The target was a DUF3006 domain-containing protein from Clostridiaceae, and the sequence used may represent a single domain.

Target sequence: MKGVVDRIEGNMVVVVLDDEQVVEINIDDFEDKVKEGDVVFKRCLKWAVDYKETEKRKETVEKYLDLFEE

Starting nanobody (VHH), numbered sequentially along the chain: QVQLVESGGGLVQAGGSLRLSCAASGSGFSILKMGWYRQAPGKQREVVATSSDDGSTTYADSVKGRFTISRDNDKNTVDLQMNNLKPEDTADYYCRALAVAKSYTIYDYWGQGTQVTVSS

In silico complex, binder last:
């Protein structure tokens, strides 16, 4: 189960899952410090940041932006 | 899903002006770039002008100084003001939008096109 952090409101982390469902996760349930745009996944009983997938998705968006003018 | 609706095309005499407008409708995404492309009969589609969400713009050399792209990020609209039109500007003009969902899913949308004819 993987998704992207949409926003953080106090102790509530709003995550948009890859299937487009929206879930609200308590910030204390994260193993890592999270920020908007981080790709996160459930690991056992807690959530963690997938830093490699976060950068991969950002790079893909940048490639599409560069190709738009072609 | 995003839908793009173009308007403002038509017939104009050389030296005249037209303003094209494109509106993106839909929800659940951010539009990163919008732009105008054109395709004349027997030619390949070419970029005319683009506008990014950070305010940067690009123009084809053939339209610089004559065309101006402007974008309203709140309304998700992009306009192309075309001045000093020439017969070689005659083409179908297409709106294009590159959108991204929160999941980083990328959507590349094209409008249906609007015809611009510049008579000599």
């Amino acid at each position: 189960m993987k998704g992207v952090v949409d926003r953080i409101e106090g102790n509530m982390v709003v995550v948009v899952l890859d299937d487009e469902q929206v879930v609200e996760i308590n910030i204390d349930d994260f193993e890592d410090k999270v920020k908007e745009g981080d790709v996160v996944f459930k690991r056992c009983l807690k959530w963690a940041v997938d830093y490699k997938e976060t950068e991969k998705r950002k790079e893909t968006v940048e490639k599409y932006l560069d190709l738009f003018e072609e | 899903q995003v839908q793009l609706v173009e308007s403002g095309g038509g017939l104009v005499q050389a030296g005249g002006s037209l303003r094209l407008s494109c509106a993106a409708s839909g929800s659940g995404f951010s539009i990163l770039k919008m732009g105008w492309y054109r395709q004349a009969p027997g030619k390949q589609r070419e970029v005319v002008a683009t506008s990014s969400d950070d305010g940067s713009t690009t123009y084809a050399d053939s339209v610089k100084g004559r065309f101006t792209i402007s974008r309203d990020n709140d309304k998700n609209t992009v306009d192309l003001q075309m001045n000093n039109l020439k017969p070689e500007d005659t083409a179908d003009y297409y709106c294009r939008a590159l959108a991204v969902a929160k999941s980083y899913t990328i959507y590349d949308y094209w409008g249906q096109g609007t015809q611009v004819t510049v008579s000599s």

All structures and outcomes below were computed by structure prediction, and none was measured in an assay.

## Variant 1: Leu98 to Tyr

Predicted binding of the target deteriorated sharply after the edit of Leu98 to Tyr in the nanobody's CDR3. In the parent sequence, at this stage the starting design, Leu98 lay against Tyr64, Leu65 and Phe68, a hydrophobic patch on a target helix. The variant could not be placed reliably on the target. A rigid, longer phenol side chain was probably too large for the space that leucine filled. The edit was dropped.

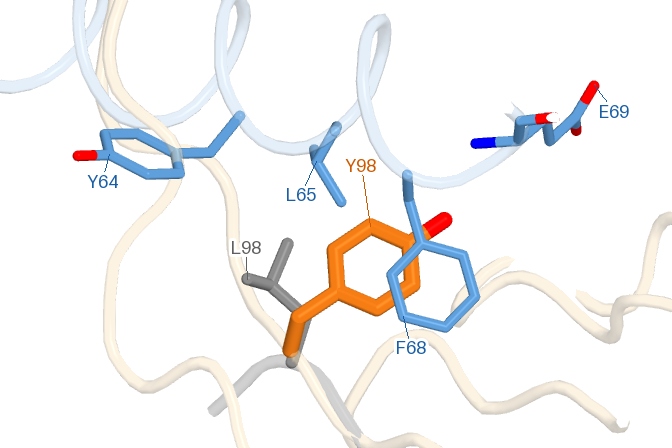
Leu98 to Tyr, laid onto the parent pose beside target Tyr64, Leu65, Phe68 and Glu69, with the old side chain gray, the new one orange and target residues blue. Each close-up shows one of several predicted models, with close polar atoms joined by dashes; only those that persist from model to model count as bonds in the text.

## Variant 2: Leu98 to Gln

For Leu98 to Gln, predicted binding was lower than for the parent sequence. Glutamine only grazed target Tyr64 and Phe68 and no longer reached Leu65. Elsewhere, binder Lys33 lost its packing and backbone hydrogen bond with Leu65, and binder Tyr37 lost its hydrogen bond to the Phe68 backbone. A new hydrogen bond from binder Asp108 to Tyr64 did not make up the difference. The polar amide apparently suited this nonpolar patch poorly, and Leu98 was retained.

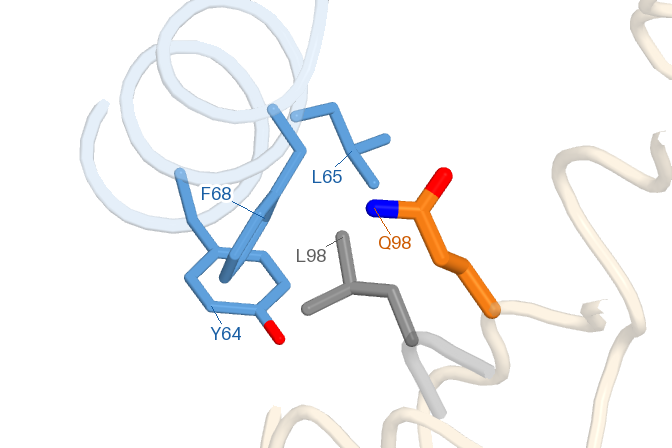
Leu98 to Gln, shown with target Tyr64, Leu65 and Phe68.

## Variant 3: Thr50 to Val

With Thr50 changed to Val in CDR2, binding was expected to be comparable to that of the parent sequence. Both side chains rested against target Phe68. Valine has nearly the shape of threonine, with a methyl group in place of the hydroxyl, so the result suggested that shape mattered here and that the hydroxyl added little. Since it brought no gain, the edit was not carried forward.

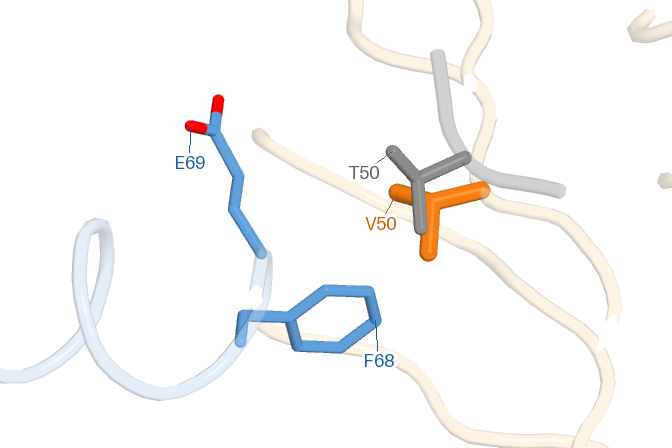
Thr50 to Val, shown with target Phe68 and Glu69.

## Variant 4: Leu98 to Asp

The edit of Leu98 to Asp seemed to diminish predicted affinity greatly. The hydrophobic contacts with target Tyr64, Leu65 and Phe68 were not replaced by any dependable binding arrangement. Aspartate is shorter than leucine and charged, and stripping water from a carboxylate to bury it among nonpolar groups is costly. That penalty plausibly explained why it fared worse than the neutral glutamine. The parent sequence was kept.

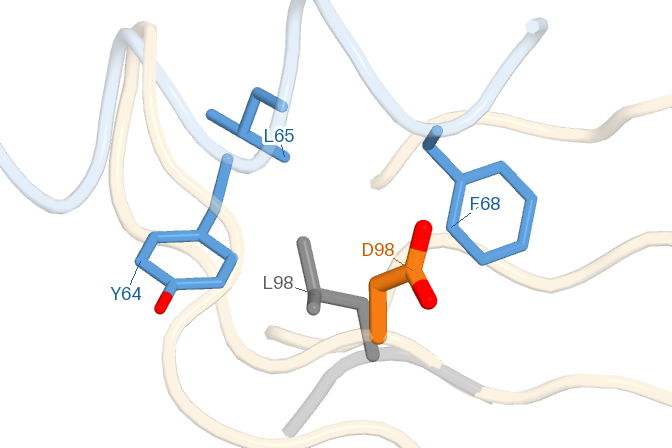
Leu98 to Asp, laid onto the parent pose beside target Tyr64, Leu65 and Phe68.

## Variant 5: Ser103 to Gly

The nanobody with Ser103 changed to Gly in CDR3 was a much weaker predicted binder than the parent sequence. Ser103 had made a hydrogen bond to target Arg57 through its own backbone, whereas the variant yielded no trustworthy complex. Glycine keeps the backbone atoms needed for that bond but allows many more conformations. It may therefore have loosened the loop between binder Lys102 and Tyr104, both of which engaged the target. The edit was discarded.

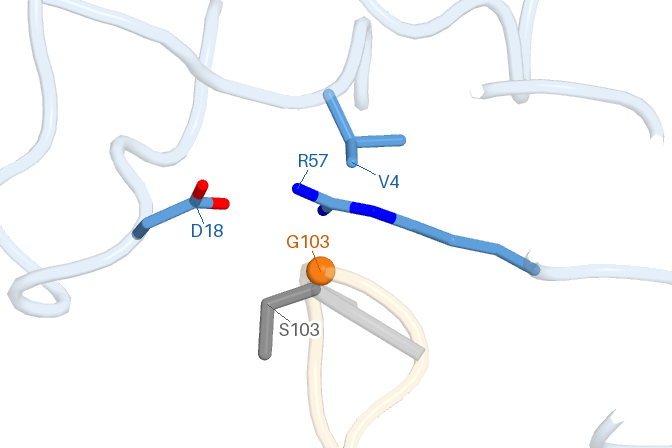
Ser103 to Gly, laid onto the parent pose beside target Val4, Asp18 and Arg57.

## Variant 6: Ala97 to Pro

Modelled binding deteriorated severely after the edit of Ala97 to Pro at the base of CDR3. Alanine had made only marginal contact with target Phe68, yet with proline the position of the nanobody became uncertain. So slight a contact could hardly account for the loss. Proline lacks an amide hydrogen and restricts the backbone, and it may have displaced the flanking binder residues Arg96 and Leu98, which both contacted Phe68. Ala97 was retained.

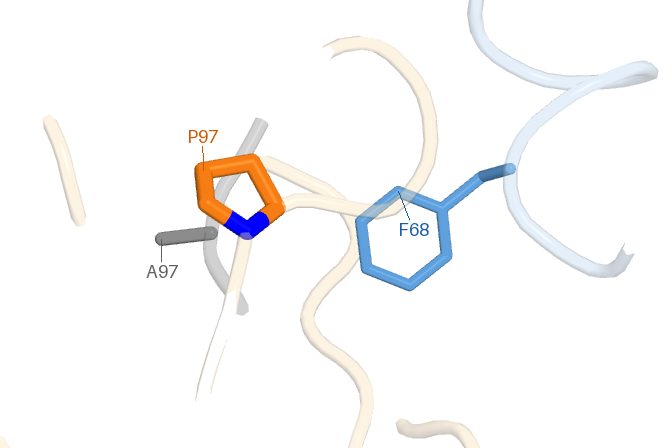
Ala97 to Pro, laid onto the parent pose beside target Phe68.

## Variant 7: Ser103 to Ala

For Ser103 to Ala, computed binding was lower, although the decline was smaller than with glycine. The backbone hydrogen bond to target Arg57 disappeared, and alanine merely brushed Val4, Asp18 and Arg57. Because a side-chain edit had removed a main-chain interaction, the serine hydroxyl may have helped to hold the loop in the geometry needed for that bond. The parent sequence was unchanged.

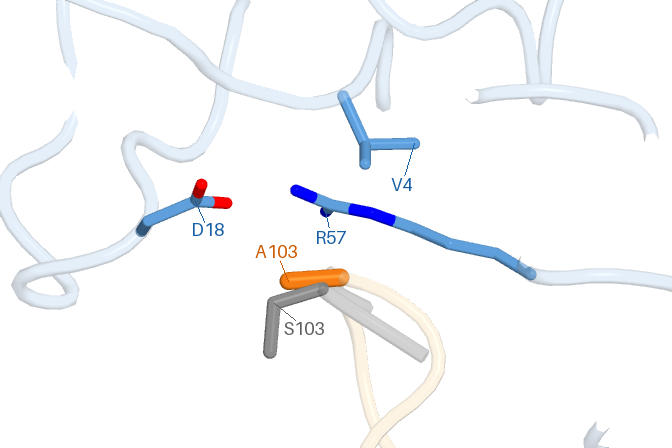
Ser103 to Ala, shown with target Val4, Asp18 and Arg57.

## Variant 8: Tyr104 to Trp

With Tyr104 changed to Trp in CDR3, binding was expected to be poorer. Tyrosine sat between the target's strand residues Val4 and Gly37 and its helical residues Arg57, Lys58 and Val61, and formed a hydrogen bond to the Gly37 backbone. Tryptophan kept all of these interactions, so the contacts did not explain the decline. The larger indole may have fitted less well or presented its hydrogen-bond donor at a less favorable angle. Tyr104 was kept.

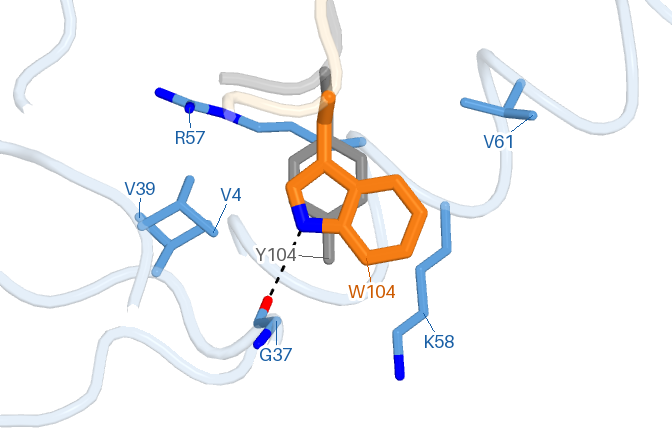
Tyr104 to Trp, shown with target Val4, Gly37, Val39, Arg57, Lys58 and Val61.

## Variant 9: Thr50 to Asp

The edit of Thr50 to Asp appeared to reduce predicted affinity substantially. Threonine had lain against target Phe68, but no well-defined binding mode emerged with aspartate. The edit would have put a negative charge beside an aromatic ring and near the acidic target residue Glu69. Together with the tolerance of valine, this suggested that the position needed an uncharged side chain with some nonpolar surface. The edit was dropped.

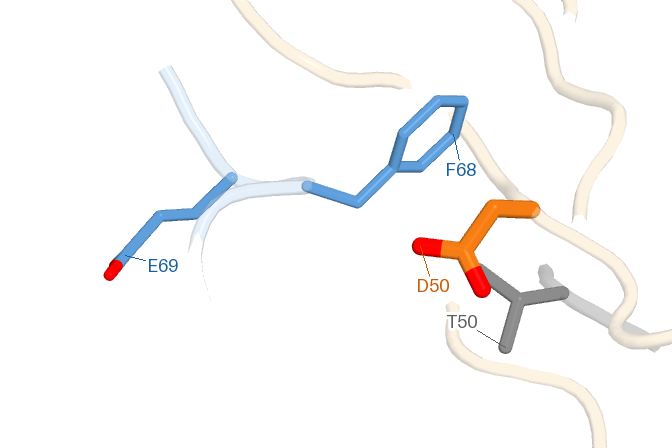
Thr50 to Asp, shown with target Phe68 and Glu69.

## Variant 10: Arg96 to His

The nanobody with Arg96 changed to His in CDR3 was a far weaker predicted binder than the parent sequence. Arginine had both contacted target Phe68 and donated a hydrogen bond to its backbone, whereas the histidine variant could not be positioned with confidence. Histidine is shorter, less flexible and mostly neutral at physiological pH, so it probably could not reproduce the reach or the charge of arginine near the acidic end of the target. Arg96 was retained.

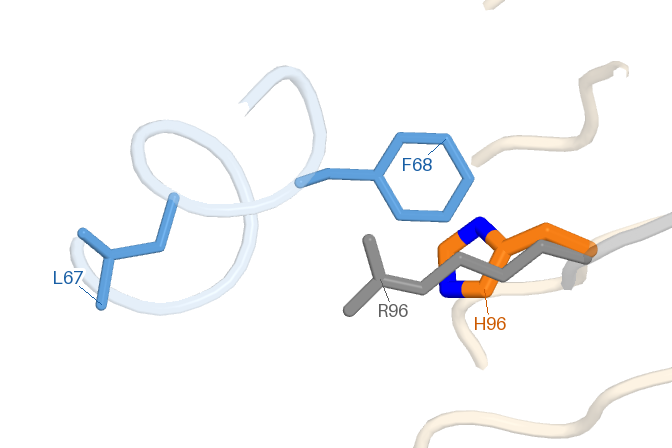
Arg96 to His, laid onto the parent pose beside target Leu67 and Phe68.

## Variant 11: Ile106 to Trp

Computed binding deteriorated markedly after the edit of Ile106 to Trp in CDR3. Isoleucine had fitted against Thr60, Val61 and Tyr64 along the target helix, and the variant gave no reliable complex. Tryptophan is also hydrophobic, so size and shape were the likelier problem: a broad indole could have held the loop away from a surface that a compact, branched side chain matched. The edit was not adopted.

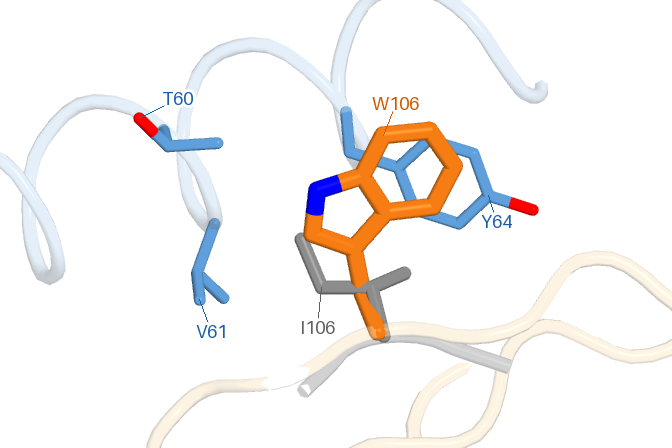
Ile106 to Trp, shown with target Thr60, Val61 and Tyr64.

## Variant 12: Tyr107 to Ile

For Tyr107 to Ile in CDR3, modelled binding was lower. Tyrosine had made only a glancing contact with target Glu20, and isoleucine made no persistent contact with the target. The neighboring binder residue Ile106 also lost its contact with Thr60. These small changes did not clearly account for the outcome, and the aromatic ring may have served mainly to support the loop. Tyr107 was kept.

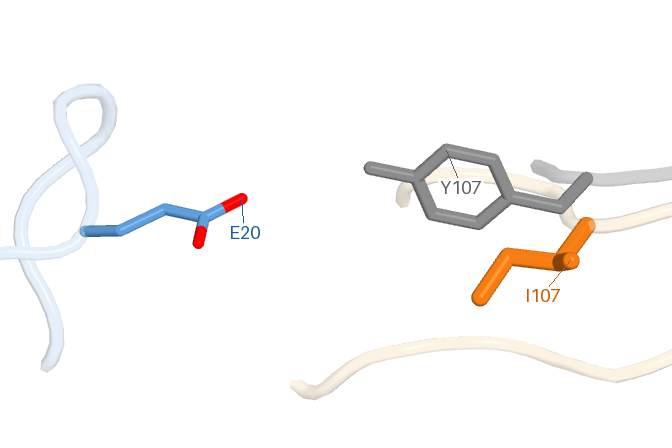
Tyr107 to Ile, shown with target Glu20.

## Variant 13: Lys33 to Phe

With Lys33 changed to Phe in CDR1, binding was expected to be much poorer. Lysine had lain against target Leu65 and Phe68, formed a hydrogen bond to the Leu65 backbone and made a salt bridge with Glu69. The variant had no credible placement on the target. Phenylalanine removed the polar interactions and introduced a rigid ring where a slender, flexible chain had been, and this variant alone could not distinguish the two effects. The edit was discarded.

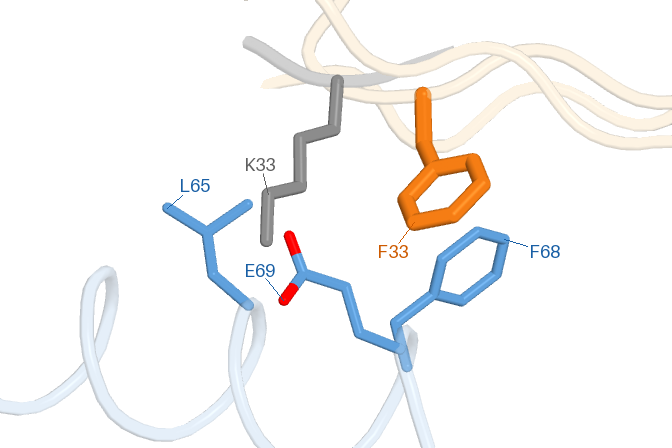
Lys33 to Phe, shown with target Leu65, Phe68 and Glu69.

## Variant 14: Ser103 to Thr

The edit of Ser103 to Thr seemed to enhance predicted affinity. Threonine preserved the backbone hydrogen bond to target Arg57 and added a contact with Val16 on a target strand. It retains the hydroxyl that glycine and alanine lacked, while its extra methyl group probably supplied nonpolar surface against the valine. Branching close to the backbone may also have steadied the loop. This variant became the parent sequence.

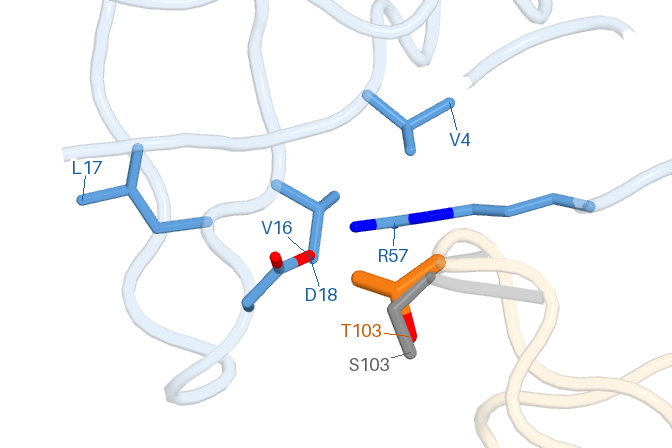
Ser103 to Thr, shown with target Val4, Val16, Leu17, Asp18 and Arg57.

## Variant 15: Leu98 to Tyr with Thr103

The nanobody with Leu98 changed to Tyr was a much weaker predicted binder than the new parent sequence. As before, exchanging the leucine that lay against target Tyr64, Leu65 and Phe68 for tyrosine left the complex poorly defined. The gain at binder position 103 evidently did not offset the presumed crowding at this separate patch. The edit was dropped.

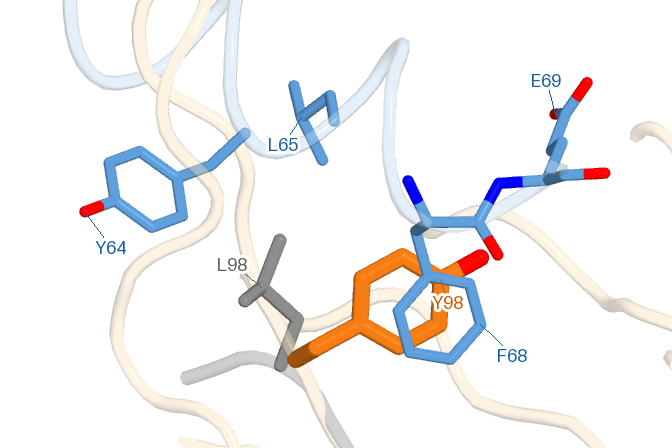
Leu98 to Tyr, laid onto the parent pose beside target Tyr64, Leu65, Phe68 and Glu69.

## Variant 16: Leu98 to Val

Predicted binding remained comparable after the edit of Leu98 to Val. Valine maintained the contacts with target Tyr64, Leu65 and Phe68, and binder Asp108 gained both packing and a hydrogen bond with Tyr64. The patch thus appeared to accept a smaller side chain provided that it was aliphatic, with Asp108 perhaps compensating for the lost volume. In the absence of an improvement, Leu98 was retained.

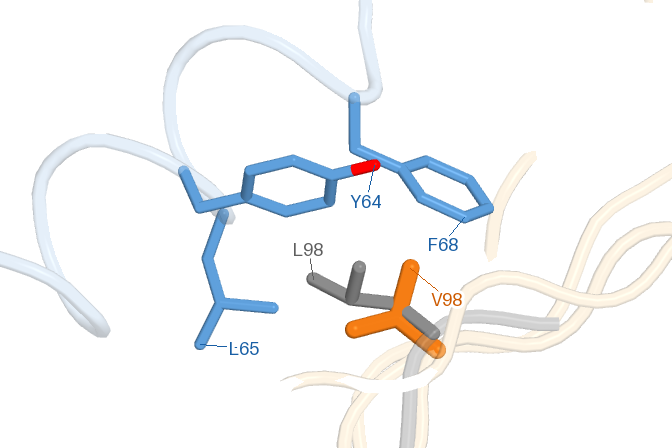
Leu98 to Val, shown with target Tyr64, Leu65 and Phe68.

## Variant 17: Leu98 to Gln with Thr103

For Leu98 to Gln, computed binding was far lower than for the Thr103 parent sequence. Leucine had contacted target Tyr64, Leu65 and Phe68, but this time glutamine gave no dependable complex, even a loosely attached one. The contacts did not show why the penalty was larger than in variant 2. Both results were consistent with a polar group being disfavored at this patch, and the edit was not kept.

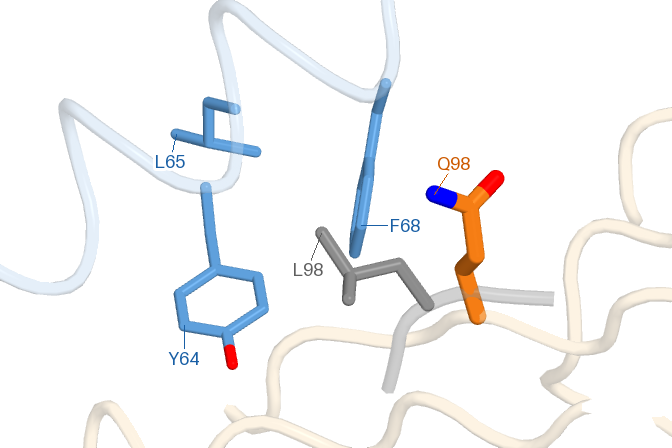
Leu98 to Gln, shown with target Tyr64, Leu65 and Phe68.

## Variant 18: Lys102 to Trp

With Lys102 changed to Trp in CDR3, binding was expected to be considerably poorer. Lysine had lain across target Asp6 and Val16 and formed a salt bridge with Asp6, whereas tryptophan only skimmed Val4 and Asp6. Binder Thr103 gained a contact with Val4, and Ile106 lost its contact with Thr60. Lysine probably suited this mixed surface because its methylene chain could cover the valine while its amino group paired with the aspartate. Lys102 was retained.

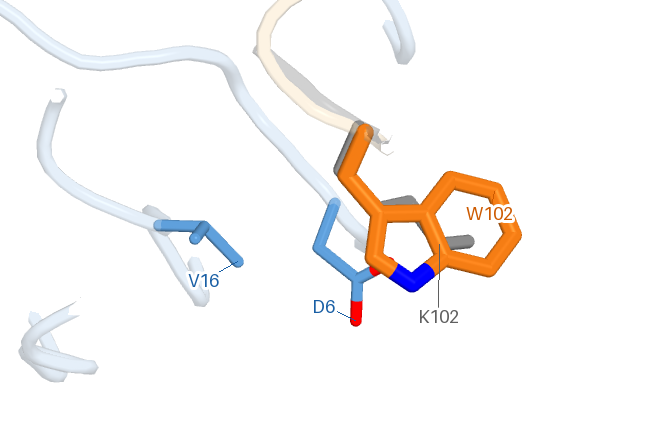
Lys102 to Trp, shown with target Asp6 and Val16.

## Variant 19: Lys33 to Ala

The edit of Lys33 to Ala appeared to increase predicted affinity. Alanine kept only the contact with target Phe68, giving up the interactions with Leu65 and the salt bridge with Glu69. Binder Ser52 in CDR2 gained a hydrogen bond to Glu69, while binder Leu32 and Ile106 lost their contacts with Leu65 and Thr60, respectively.

The lysine's polar interactions were therefore dispensable, which pointed to bulk as the likelier difficulty with phenylalanine. The contacts alone did not fully explain the gain, but a small side chain may have let the end of the target helix settle closer to CDR2 and avoided partly burying a charge. The edit was carried forward.

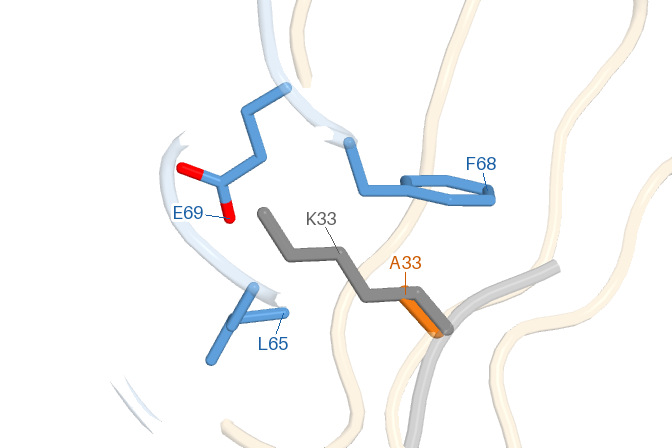
Lys33 to Ala, shown with target Leu65, Phe68 and Glu69.

## Final design and target preferences

The best design was variant 19, which combined Ser103 to Thr with Lys33 to Ala. It had a confidently modelled interface and was predicted to bind far better than the starting nanobody.

Final sequence: QVQLVESGGGLVQAGGSLRLSCAASGSGFSILAMGWYRQAPGKQREVVATSSDDGSTTYADSVKGRFTISRDNDKNTVDLQMNNLKPEDTADYYCRALAVAKTYTIYDYWGQGTQVTVSS

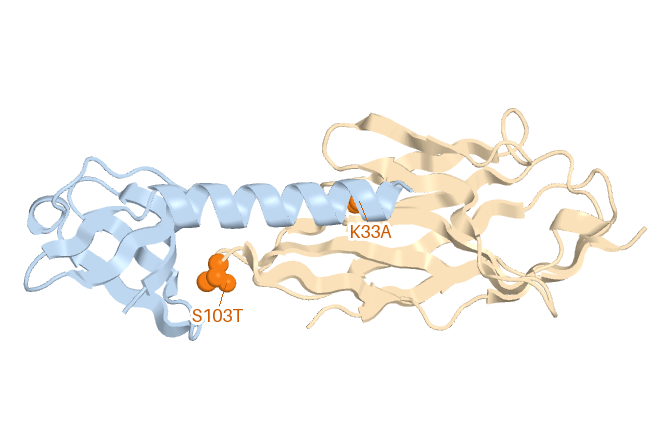
The final complex, with the target in pale blue, the binder in pale orange and the side chains that differ from the start as orange spheres.

The predictions favored close, mostly nonpolar coverage of the target helix from Val61 to Phe68. Target Phe68 was surrounded by binder Ala33, Thr50, Arg96 and Leu98, with framework Tyr37 hydrogen-bonded to its backbone and Ser52 to the adjacent Glu69. The preferred side chains were a small one at binder position 33, threonine or valine at 50, leucine or valine at 98, and isoleucine at 106 against target Val61 and Tyr64. Arginine was favored over histidine at 96, although its hydrogen bond to Phe68 was absent from the final model.

At the neighboring target strands, the predictions favored binder Lys102 for pairing with Asp6, and Thr103 for contacting Val16 while maintaining the backbone hydrogen bond to Arg57. Tyrosine was preferred at binder position 104, where it bridged the strands and the helix and formed a hydrogen bond to target Gly37.

The predictions disfavored introducing bulky aromatics at binder positions 33, 98, 102 and 106, enlarging Tyr104, and placing aspartate at 50 or polar side chains at 98. They also disfavored edits likely to disturb the shape of CDR3: proline at 97, glycine or alanine at 103, and isoleucine in place of Tyr107.